The target is a PepSY domain-containing protein from Hyphomicrobiales, and the sequence here may cover just one domain of it. Its site has two parts: a largely hydrophobic, partly helical N-terminal stretch, and a group of strands with a nonpolar patch beside several acidic side chains.

Target sequence: MRKLAAAALASILLAPPFAYADQPGPDWMPMDQVMAKVKQSGYSQVTKLEADDGRWEGEGIKDGKKMDFHADPRTGQITSEKQDD

Starting minibinder, 93 residues: HHHEEEEKEKLEDIIIITALTILLITHIIQLKLVYYYRKEGGKLRYNQITGELEGADNSKKARITLKLIKKYQIIKTIVVIIAIILLIIIELQ

Modelled complex:
């Protein structure tokens, strides 16, 4: 009992402080649906997907090239792409 | 026997309390560093693919602060590992 309580408390204290990180909104398309749409647009791999400034910002591989992209949070449509040189 | 088990339990309690105290203090320092990071114009982002906390910032001071936040996370991990090792050593006695 005491050791289980200590382990639970240590796990909470070990966690990074996520309270200040940007989070997807409650009305955003679920992430797995966004991933599906990104892959349908030609991305073979997605290495980063972050909520920022009201949109998805990501990195992935398209046609063997590393790409930076933005996606609309409600539709999953790619709104911009740029090759990451 | 009876006396030895009581001393062993007391030693384990000391290790656990000490580790939790260090974790609490380190966590509070980390929270203050996150506050200052955002005050310097830093943004914290959560990478949904890796599950890692990442920073976006436009100043050298903010980047130094972010590195300190990550350093304290490593320190917290090391404290837990050392505490576990010490508890295992005591149980093997």
């Amino acid at each position: 009992m005491r050791k289980l309580a200590a382990a639970a408390l240590a796990s909470i204290l070990l966690a990074p402080p996520f309270a200040y990180a940007d989070q997807p909104g409650p009305d955003w398309m679920p992430m797995d649906q966004v991933m599906a749409k990104v892959k349908q647009s030609g991305y073979s791999q997605v290495t980063k997907l972050e909520a920022d400034d009201g949109r998805w910002e990501g990195e992935g591989i398209k046609d063997g090239k590393k790409m930076d992209f933005h996606a609309d949070p409600r539709t999953g449509q790619i709104t911009s792409e740029k090759q990451d040189d | 026997h009876h006396h030895e088990e009581e001393e062993k339990e007391k030693l384990e309690d000391i290790i656990i309390i000490t580790a939790l105290t260090i974790l609490l203090i380190t966590h509070i320092i980390q929270l203050k560093l996150v506050y200052y990071y955002r005050k310097e114009g830093g943004k914290l982002r959560y990478n949904q693919i890796t599950g890692e906390l990442e920073g976006a910032d436009n100043s050298k001071k903010a980047r130094i602060t972010l590195k300190l936040i990550k350093k304290y996370q490593i320190i917290k991990t090391i404290v837990v590992i050392i505490a576990i090792i010490l508890l295992i050593i005591i149980e093997l006695q």

All structures here are predicted, and the binding outcomes are computed from their interfaces rather than measured.

In the starting design, two binder helices hold the target's N-terminal stretch, while a strand and loop, binder Leu44 to Ile49, reach the region around target Leu49. Each step mutates the parent, meaning the best design so far, and is judged against it.

## Step 1: position 47

The mutation p.Asn47Glu is predicted to weaken binding. In the parent's first strand, Asn47 hydrogen-bonds to the backbone of target Leu49 and lies against target Lys48 and Glu50. The variant cannot be placed reliably, so the cause is an inference: glutamate lacks the amide donor and brings a negative charge toward Glu50.

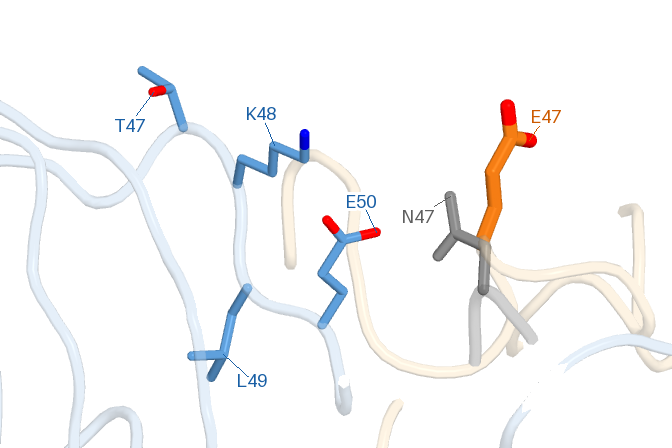
Close-up of p.Asn47Glu, with the old side chain gray, the new one orange and target Thr47 to Glu50 blue. Only one of the repeated predictions is pictured each time, with dashes for its possible hydrogen bonds; the text follows the consensus of the predictions, so the two can differ.

## Step 2: positions 43 and 76

With p.Lys43Asn and p.Lys76Phe, the modelled interaction gets weaker. Binder Lys43, in a loop, only grazes target Asp52, whereas Lys76, in the second helix, hydrogen-bonds to the backbone of target Leu13 and Ala15. Phenylalanine cannot make those bonds, a plausible cost, but there is no dependable model of the variant and neither mutation is isolated.

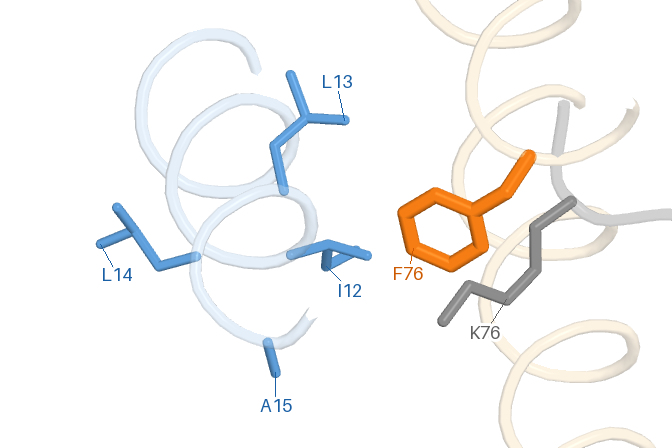
The p.Lys76Phe site beside target Ile12 to Ala15.

## Step 3: positions 48 and 53

Together, p.Gln48Phe and p.Leu53His are predicted to destabilize the complex. Binder loop residue Gln48 pairs its backbone with target Leu49 and nestles against target Met31 and Trp56; binder Leu53 just brushes target Ala21. A rigid ring may fit poorly at 48, or histidine may be too polar at 53, but the variant's placement is too uncertain to tell.

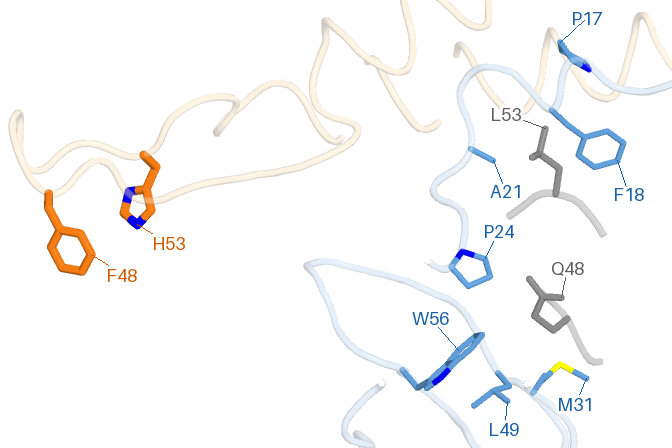
Mutations p.Gln48Phe and p.Leu53His on the parent's pose, with target Ala21, Met31, Leu49 and Trp56.

## Step 4: positions 9 and 73

The pair p.Glu9Leu and p.Gln73Val leaves predicted binding about the same, and the parent stays. Binder position 9 gives up its salt bridge to target Arg2. Binder Val73 loses glutamine's hydrogen bond to the target Leu14 backbone and its contact with target Pro16. New contacts from binder Gln30 and Ile69 to target Tyr20 may compensate, although binder Arg38 stops leaning on that ring.

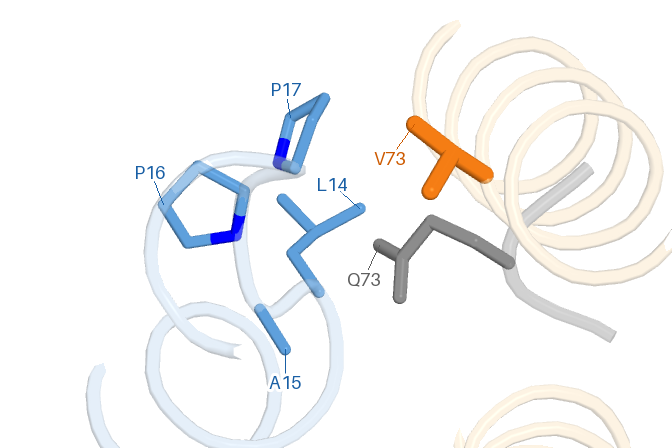
The p.Gln73Val site with target Leu14 to Pro17.

## Step 5: positions 27 and 49

Combining p.His27Arg with p.Ile49Asp is predicted to impair binding. Binder His27, in the first helix, touches target Leu13 and hydrogen-bonds to its backbone. Binder Ile49 sits in a mostly nonpolar patch formed by target Met35 and Val46 through Leu49. No trustworthy arrangement emerges for the variant, and either new charge could be responsible.

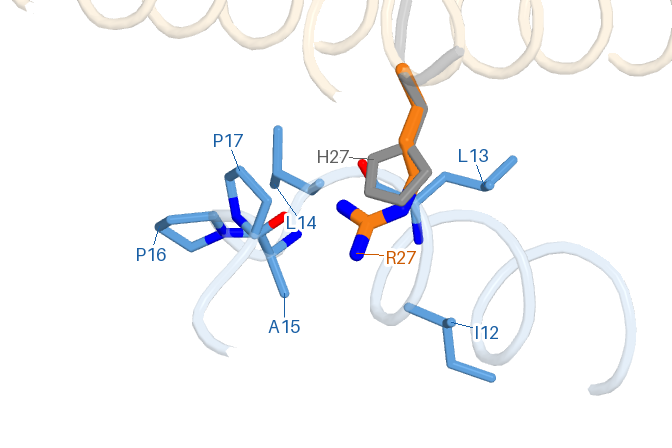
Mutation p.His27Arg on the parent's pose, near target Ile12 to Pro17.

## Step 6: position 49

On its own, p.Ile49Asp is also predicted to weaken binding. Again the binder has no well-defined placement, so this mutation is enough to do harm without Arg27. The likely reason is that aspartate removes hydrophobic contact and would have to shed water to sit among target Met35, Val46 and Leu49.

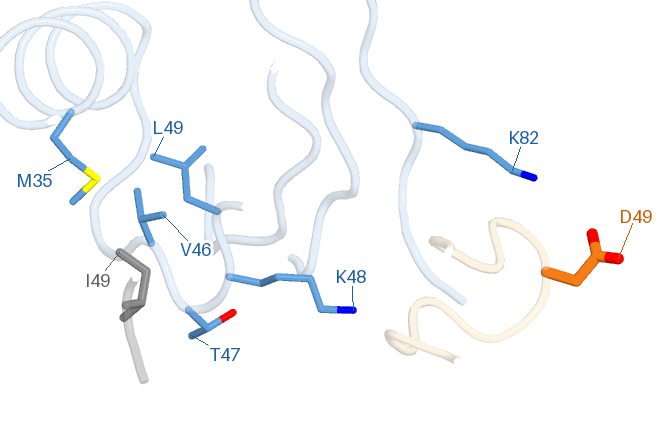
Mutation p.Ile49Asp on the parent's pose, with target Met35, Val46 to Leu49 and Lys82.

## Step 7: positions 49 and 76

The modelled interaction gets weaker with p.Ile49Val and p.Lys76Glu. Valine offers the patch around target Met35 one carbon less than isoleucine, and glutamate cannot replace lysine as a donor to the backbone of target Leu13 and Ala15. Either loss could matter, and the new contacts cannot be read reliably.

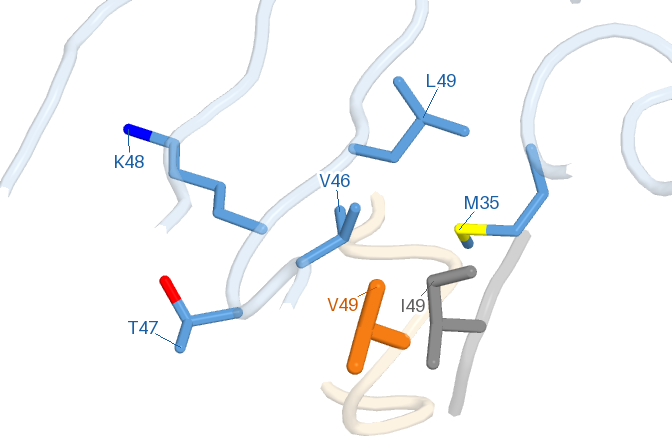
The p.Ile49Val site among target Met35 and Val46 to Leu49.

## Step 8: positions 53 and 91

Introducing p.Leu53Gly and p.Glu91Trp is predicted to destabilize the complex. Tryptophan cannot keep the salt bridge from binder Glu91 to target Lys3. Binder Leu53 has little contact to lose, skimming target Ala21, but glycine may loosen the second strand, where it sits. Without a credible pose, both explanations remain tentative.

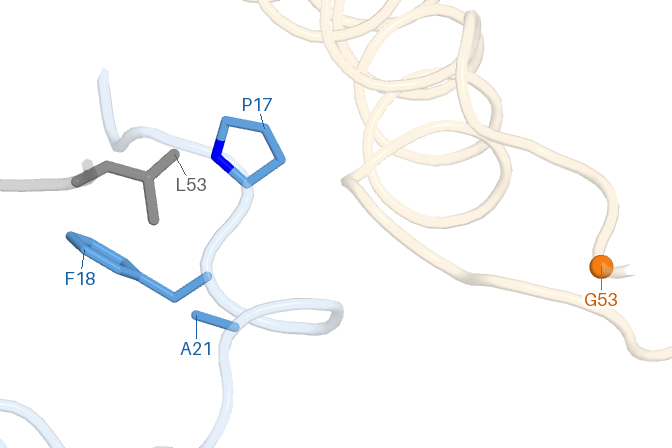
Mutation p.Leu53Gly on the parent's pose, near target Pro17, Phe18 and Ala21.

## Step 9: positions 73 and 77

The mutations p.Gln73Trp and p.Thr77Ile are predicted to strengthen binding, and both carry forward. Binder Trp73 keeps the hydrogen bond to the target Leu14 backbone, adds one to Ala15, and spreads over target Ala15, Pro16 and Pro17. Aromatic rings often stack well against proline. Binder Ile77, like threonine, hardly reaches target Leu14, so the contacts point toward tryptophan without isolating it. Elsewhere, binder Leu53 gains contact with target Pro17, and binder Ile69 with target Tyr20.

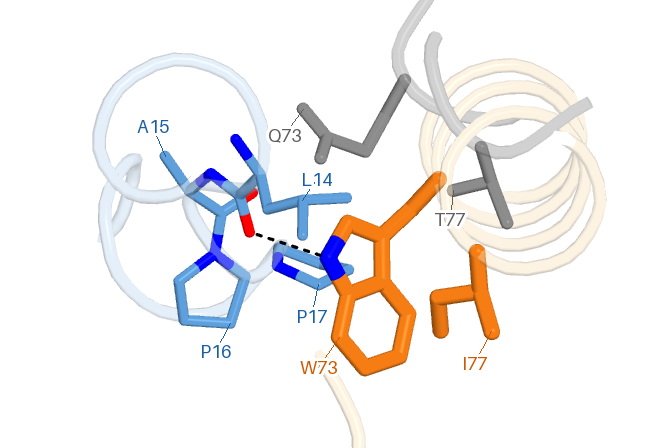
Mutations p.Gln73Trp and p.Thr77Ile beside target Leu14 to Pro17.

## Step 10: position 54

With p.Glu54Lys, the modelled interaction gets stronger, giving a new parent. Binder Glu54, in the second strand, sits close to target Glu50. Lysine makes no persistent target contact, so the benefit probably comes from removing repulsion. Binder Arg38 also gains a salt bridge to target Asp22 and binder Asn47 a hydrogen bond to the target Thr47 backbone, while binder His27 loses its backbone bond to target Leu13.

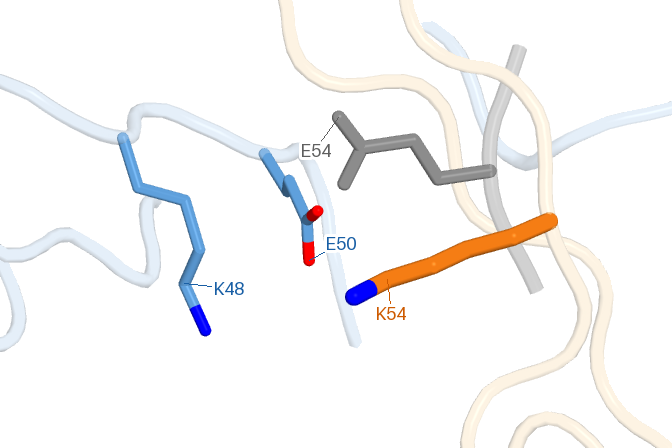
The p.Glu54Lys site with target Lys48 and Glu50.

## Step 11: positions 9 and 73

Pairing p.Glu9Asp with the reversion p.Trp73Gln is predicted to impair binding. The shorter binder Asp9 loses the salt bridge to target Arg2. Binder Gln73 still hydrogen-bonds to the target backbone and touches target Pro17, but no longer covers Pro16, and binder Lys70 loses its own contact with Pro17. Since step 4 tolerates losing the Arg2 bridge, the missing indole is the likelier cause.

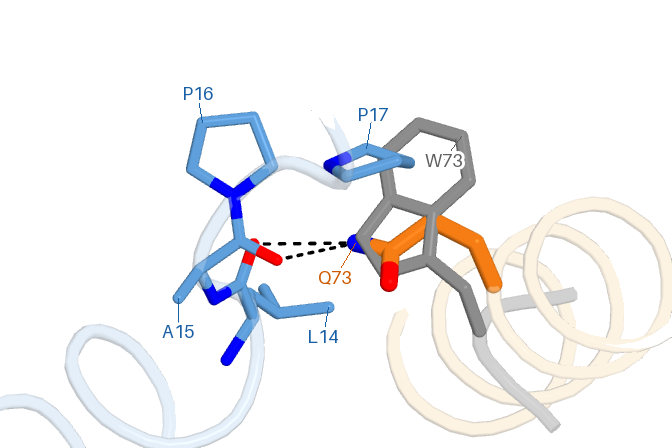
The p.Trp73Gln site with target Leu14 to Pro17.

## Step 12: position 27

Predicted binding is essentially unchanged by p.His27Gln, which is not kept. In this parent, binder His27 rests against target Leu13 and hydrogen-bonds to target Tyr20. Glutamine, with similar reach and polarity, does both, suggesting that these contacts do not require an imidazole.

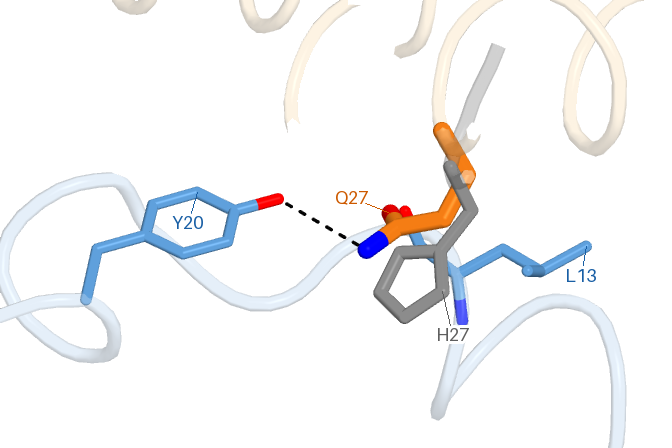
The p.His27Gln site with target Leu13 and Tyr20.

## Step 13: positions 45 and 70

With p.Arg45Lys and p.Lys70Asp, the modelled interaction holds about level, so the parent stays. Binder Lys45 preserves arginine's salt bridges to target Asp52 and Glu57 without its close approach to the positive target Lys48. Binder Asp70 retains only a glancing contact with target Pro17. The mutations may each be neutral, or their effects may cancel.

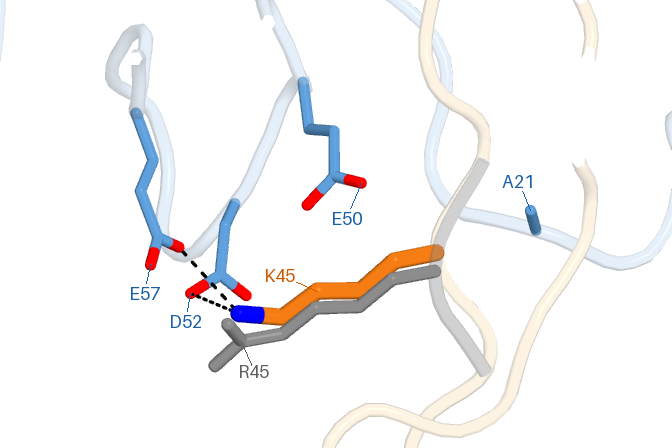
The p.Arg45Lys site near target Glu50, Asp52 and Glu57.

## Step 14: positions 46 and 47

The combination of p.Tyr46Arg and p.Asn47Lys is predicted to weaken binding sharply. Binder Tyr46 lies against target Phe18, and binder Asn47 hydrogen-bonds to the backbone of target Thr47 and Leu49. Long, positive side chains probably reproduce neither the aromatic contact nor the short amide's geometry, though the variant yields no reliable structure to check.

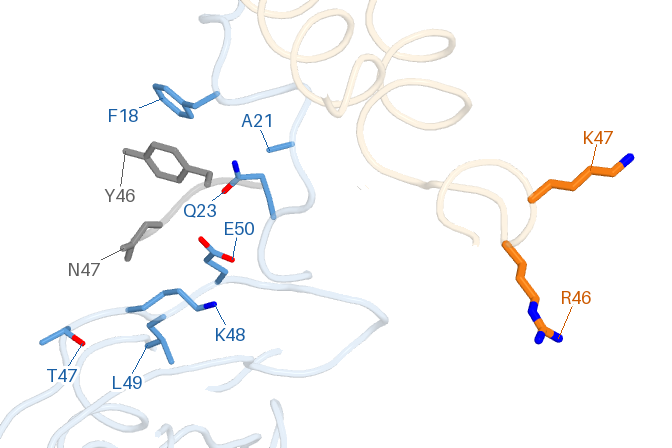
Mutations p.Tyr46Arg and p.Asn47Lys on the parent's pose, with target Phe18 and Thr47 to Glu50.

## Step 15: positions 20 and 45

The modelled interaction gets far weaker with p.Leu20Tyr and p.Arg45Phe. Binder Leu20 fits against Ala6, Leu9 and Ala10 of the target helix, where tyrosine may be too bulky. Phenylalanine at 45 cannot form the salt bridges to target Asp52 and Glu57. How this variant would dock is unresolved, as is each mutation's share of the loss.

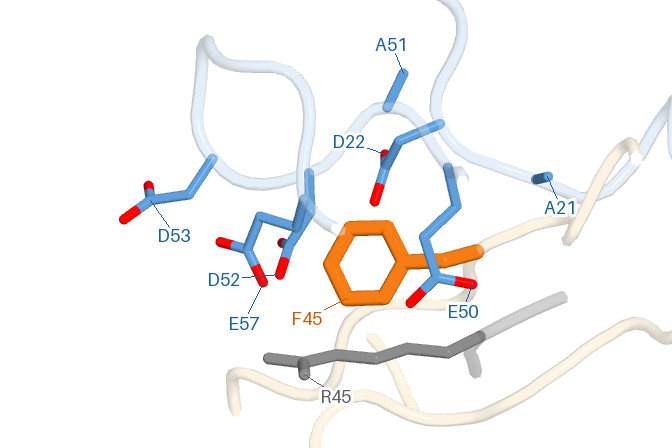
The p.Arg45Phe site near target Glu50, Asp52, Asp53 and Glu57.

## Step 16: positions 13 and 56

Together, p.Asp13Glu and p.Ala56Ser are predicted to improve binding, and both join the parent. Binder Asp13 has a salt bridge to target Arg2 that Glu13 does not maintain, and loop position 56 has no lasting target contact before or after. The contacts do not explain this gain.

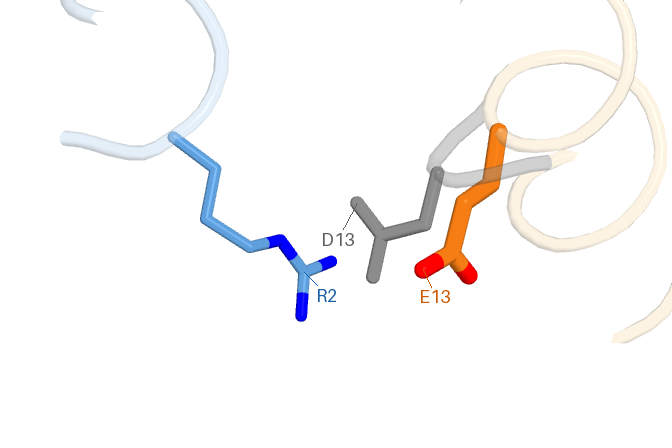
The p.Asp13Glu site with target Arg2.

## Step 17: positions 47 and 48

The mutations p.Asn47Asp and p.Gln48Asn are predicted to destabilize the complex greatly. Binder Asp47 keeps a hydrogen bond to the target Leu49 backbone, but loses the one to Thr47 and puts a negative charge beside target Glu50. Binder Asn48 keeps the backbone pairing and the contact with target Met31, yet loses contact with target Trp56 and a hydrogen bond to target Gln23. Both changes look conservative, but charge and reach appear to matter here.

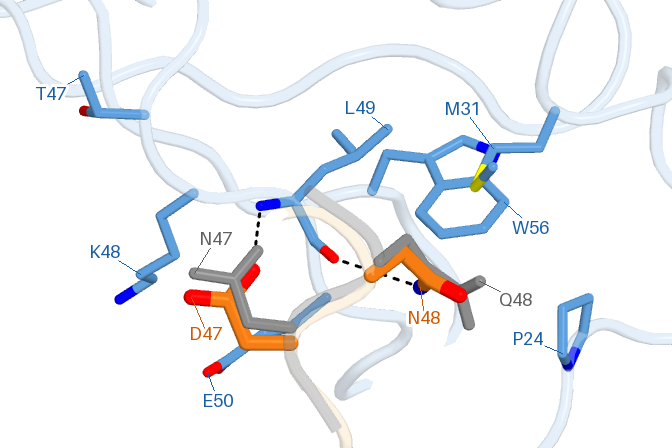
Mutations p.Asn47Asp and p.Gln48Asn with target Met31, Thr47 to Glu50 and Trp56.

## Step 18: positions 27 and 49

Combining p.His27Tyr and p.Ile49Leu is predicted to stabilize the complex, and both are kept. Binder Tyr27 stays against target Leu13 and trades a hydrogen bond to target Tyr20 for packing against it. Binder Leu49 meets the same target residues as isoleucine, while neighbouring Gln48 gains contact with target Pro24 and loses its packing against target Leu49. A better nonpolar fit at either site could account for the gain.

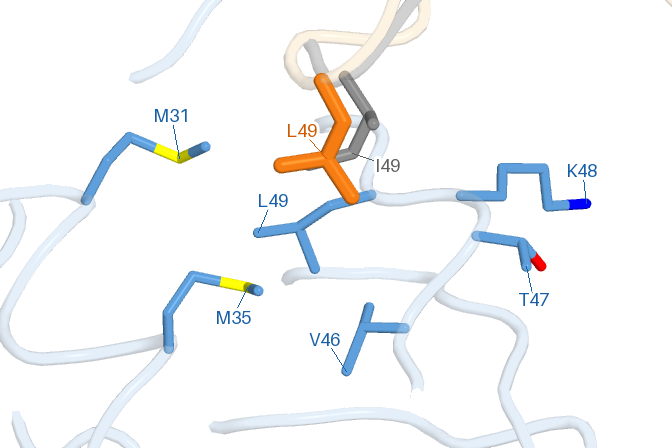
The p.Ile49Leu site among target Met31, Met35 and Val46 to Leu49.

## The resulting design

The best design overall comes from step 18 and is predicted to bind far better than the start. It carries p.Asp13Glu, p.His27Tyr, p.Ile49Leu, p.Glu54Lys, p.Ala56Ser, p.Gln73Trp and p.Thr77Ile.

Final sequence: HHHEEEEKEKLEEIIIITALTILLITYIIQLKLVYYYRKEGGKLRYNQLTGELKGSDNSKKARITLKLIKKYWIIKIIVVIIAIILLIIIELQ

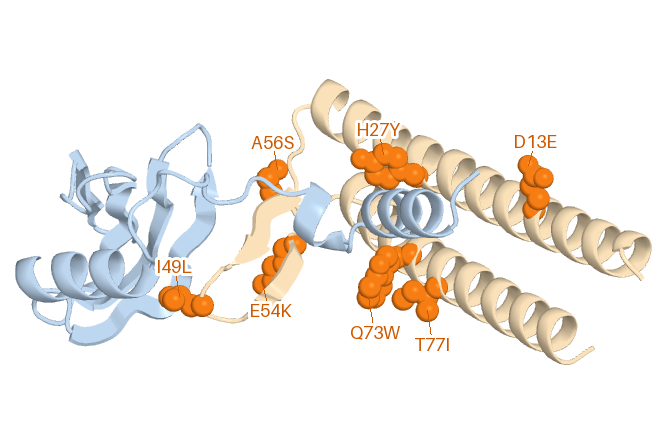
The final complex, with the target pale blue, the binder pale orange and side chains that differ from the start as orange spheres.

Along the target's N-terminal stretch, the predictions favor a nonpolar binder face built from Leu20, Leu23, Leu24 and Val80. They also favor aromatic side chains at binder positions 27, 46 and 73, against target Tyr20, Phe18 and the Pro16–Pro17 pair respectively, and a hydrogen-bond donor such as lysine at 76. Most of this rests on modelled contacts and paired mutations.

At the target's strands, the predictions favor a positive side chain at binder position 45, asparagine at 47, glutamine at 48, and leucine or isoleucine at 49. The clearest thing to avoid, backed by single mutations at each site, is an acidic side chain at binder position 47, 49 or 54, where it would face either target Glu50 or the nonpolar patch.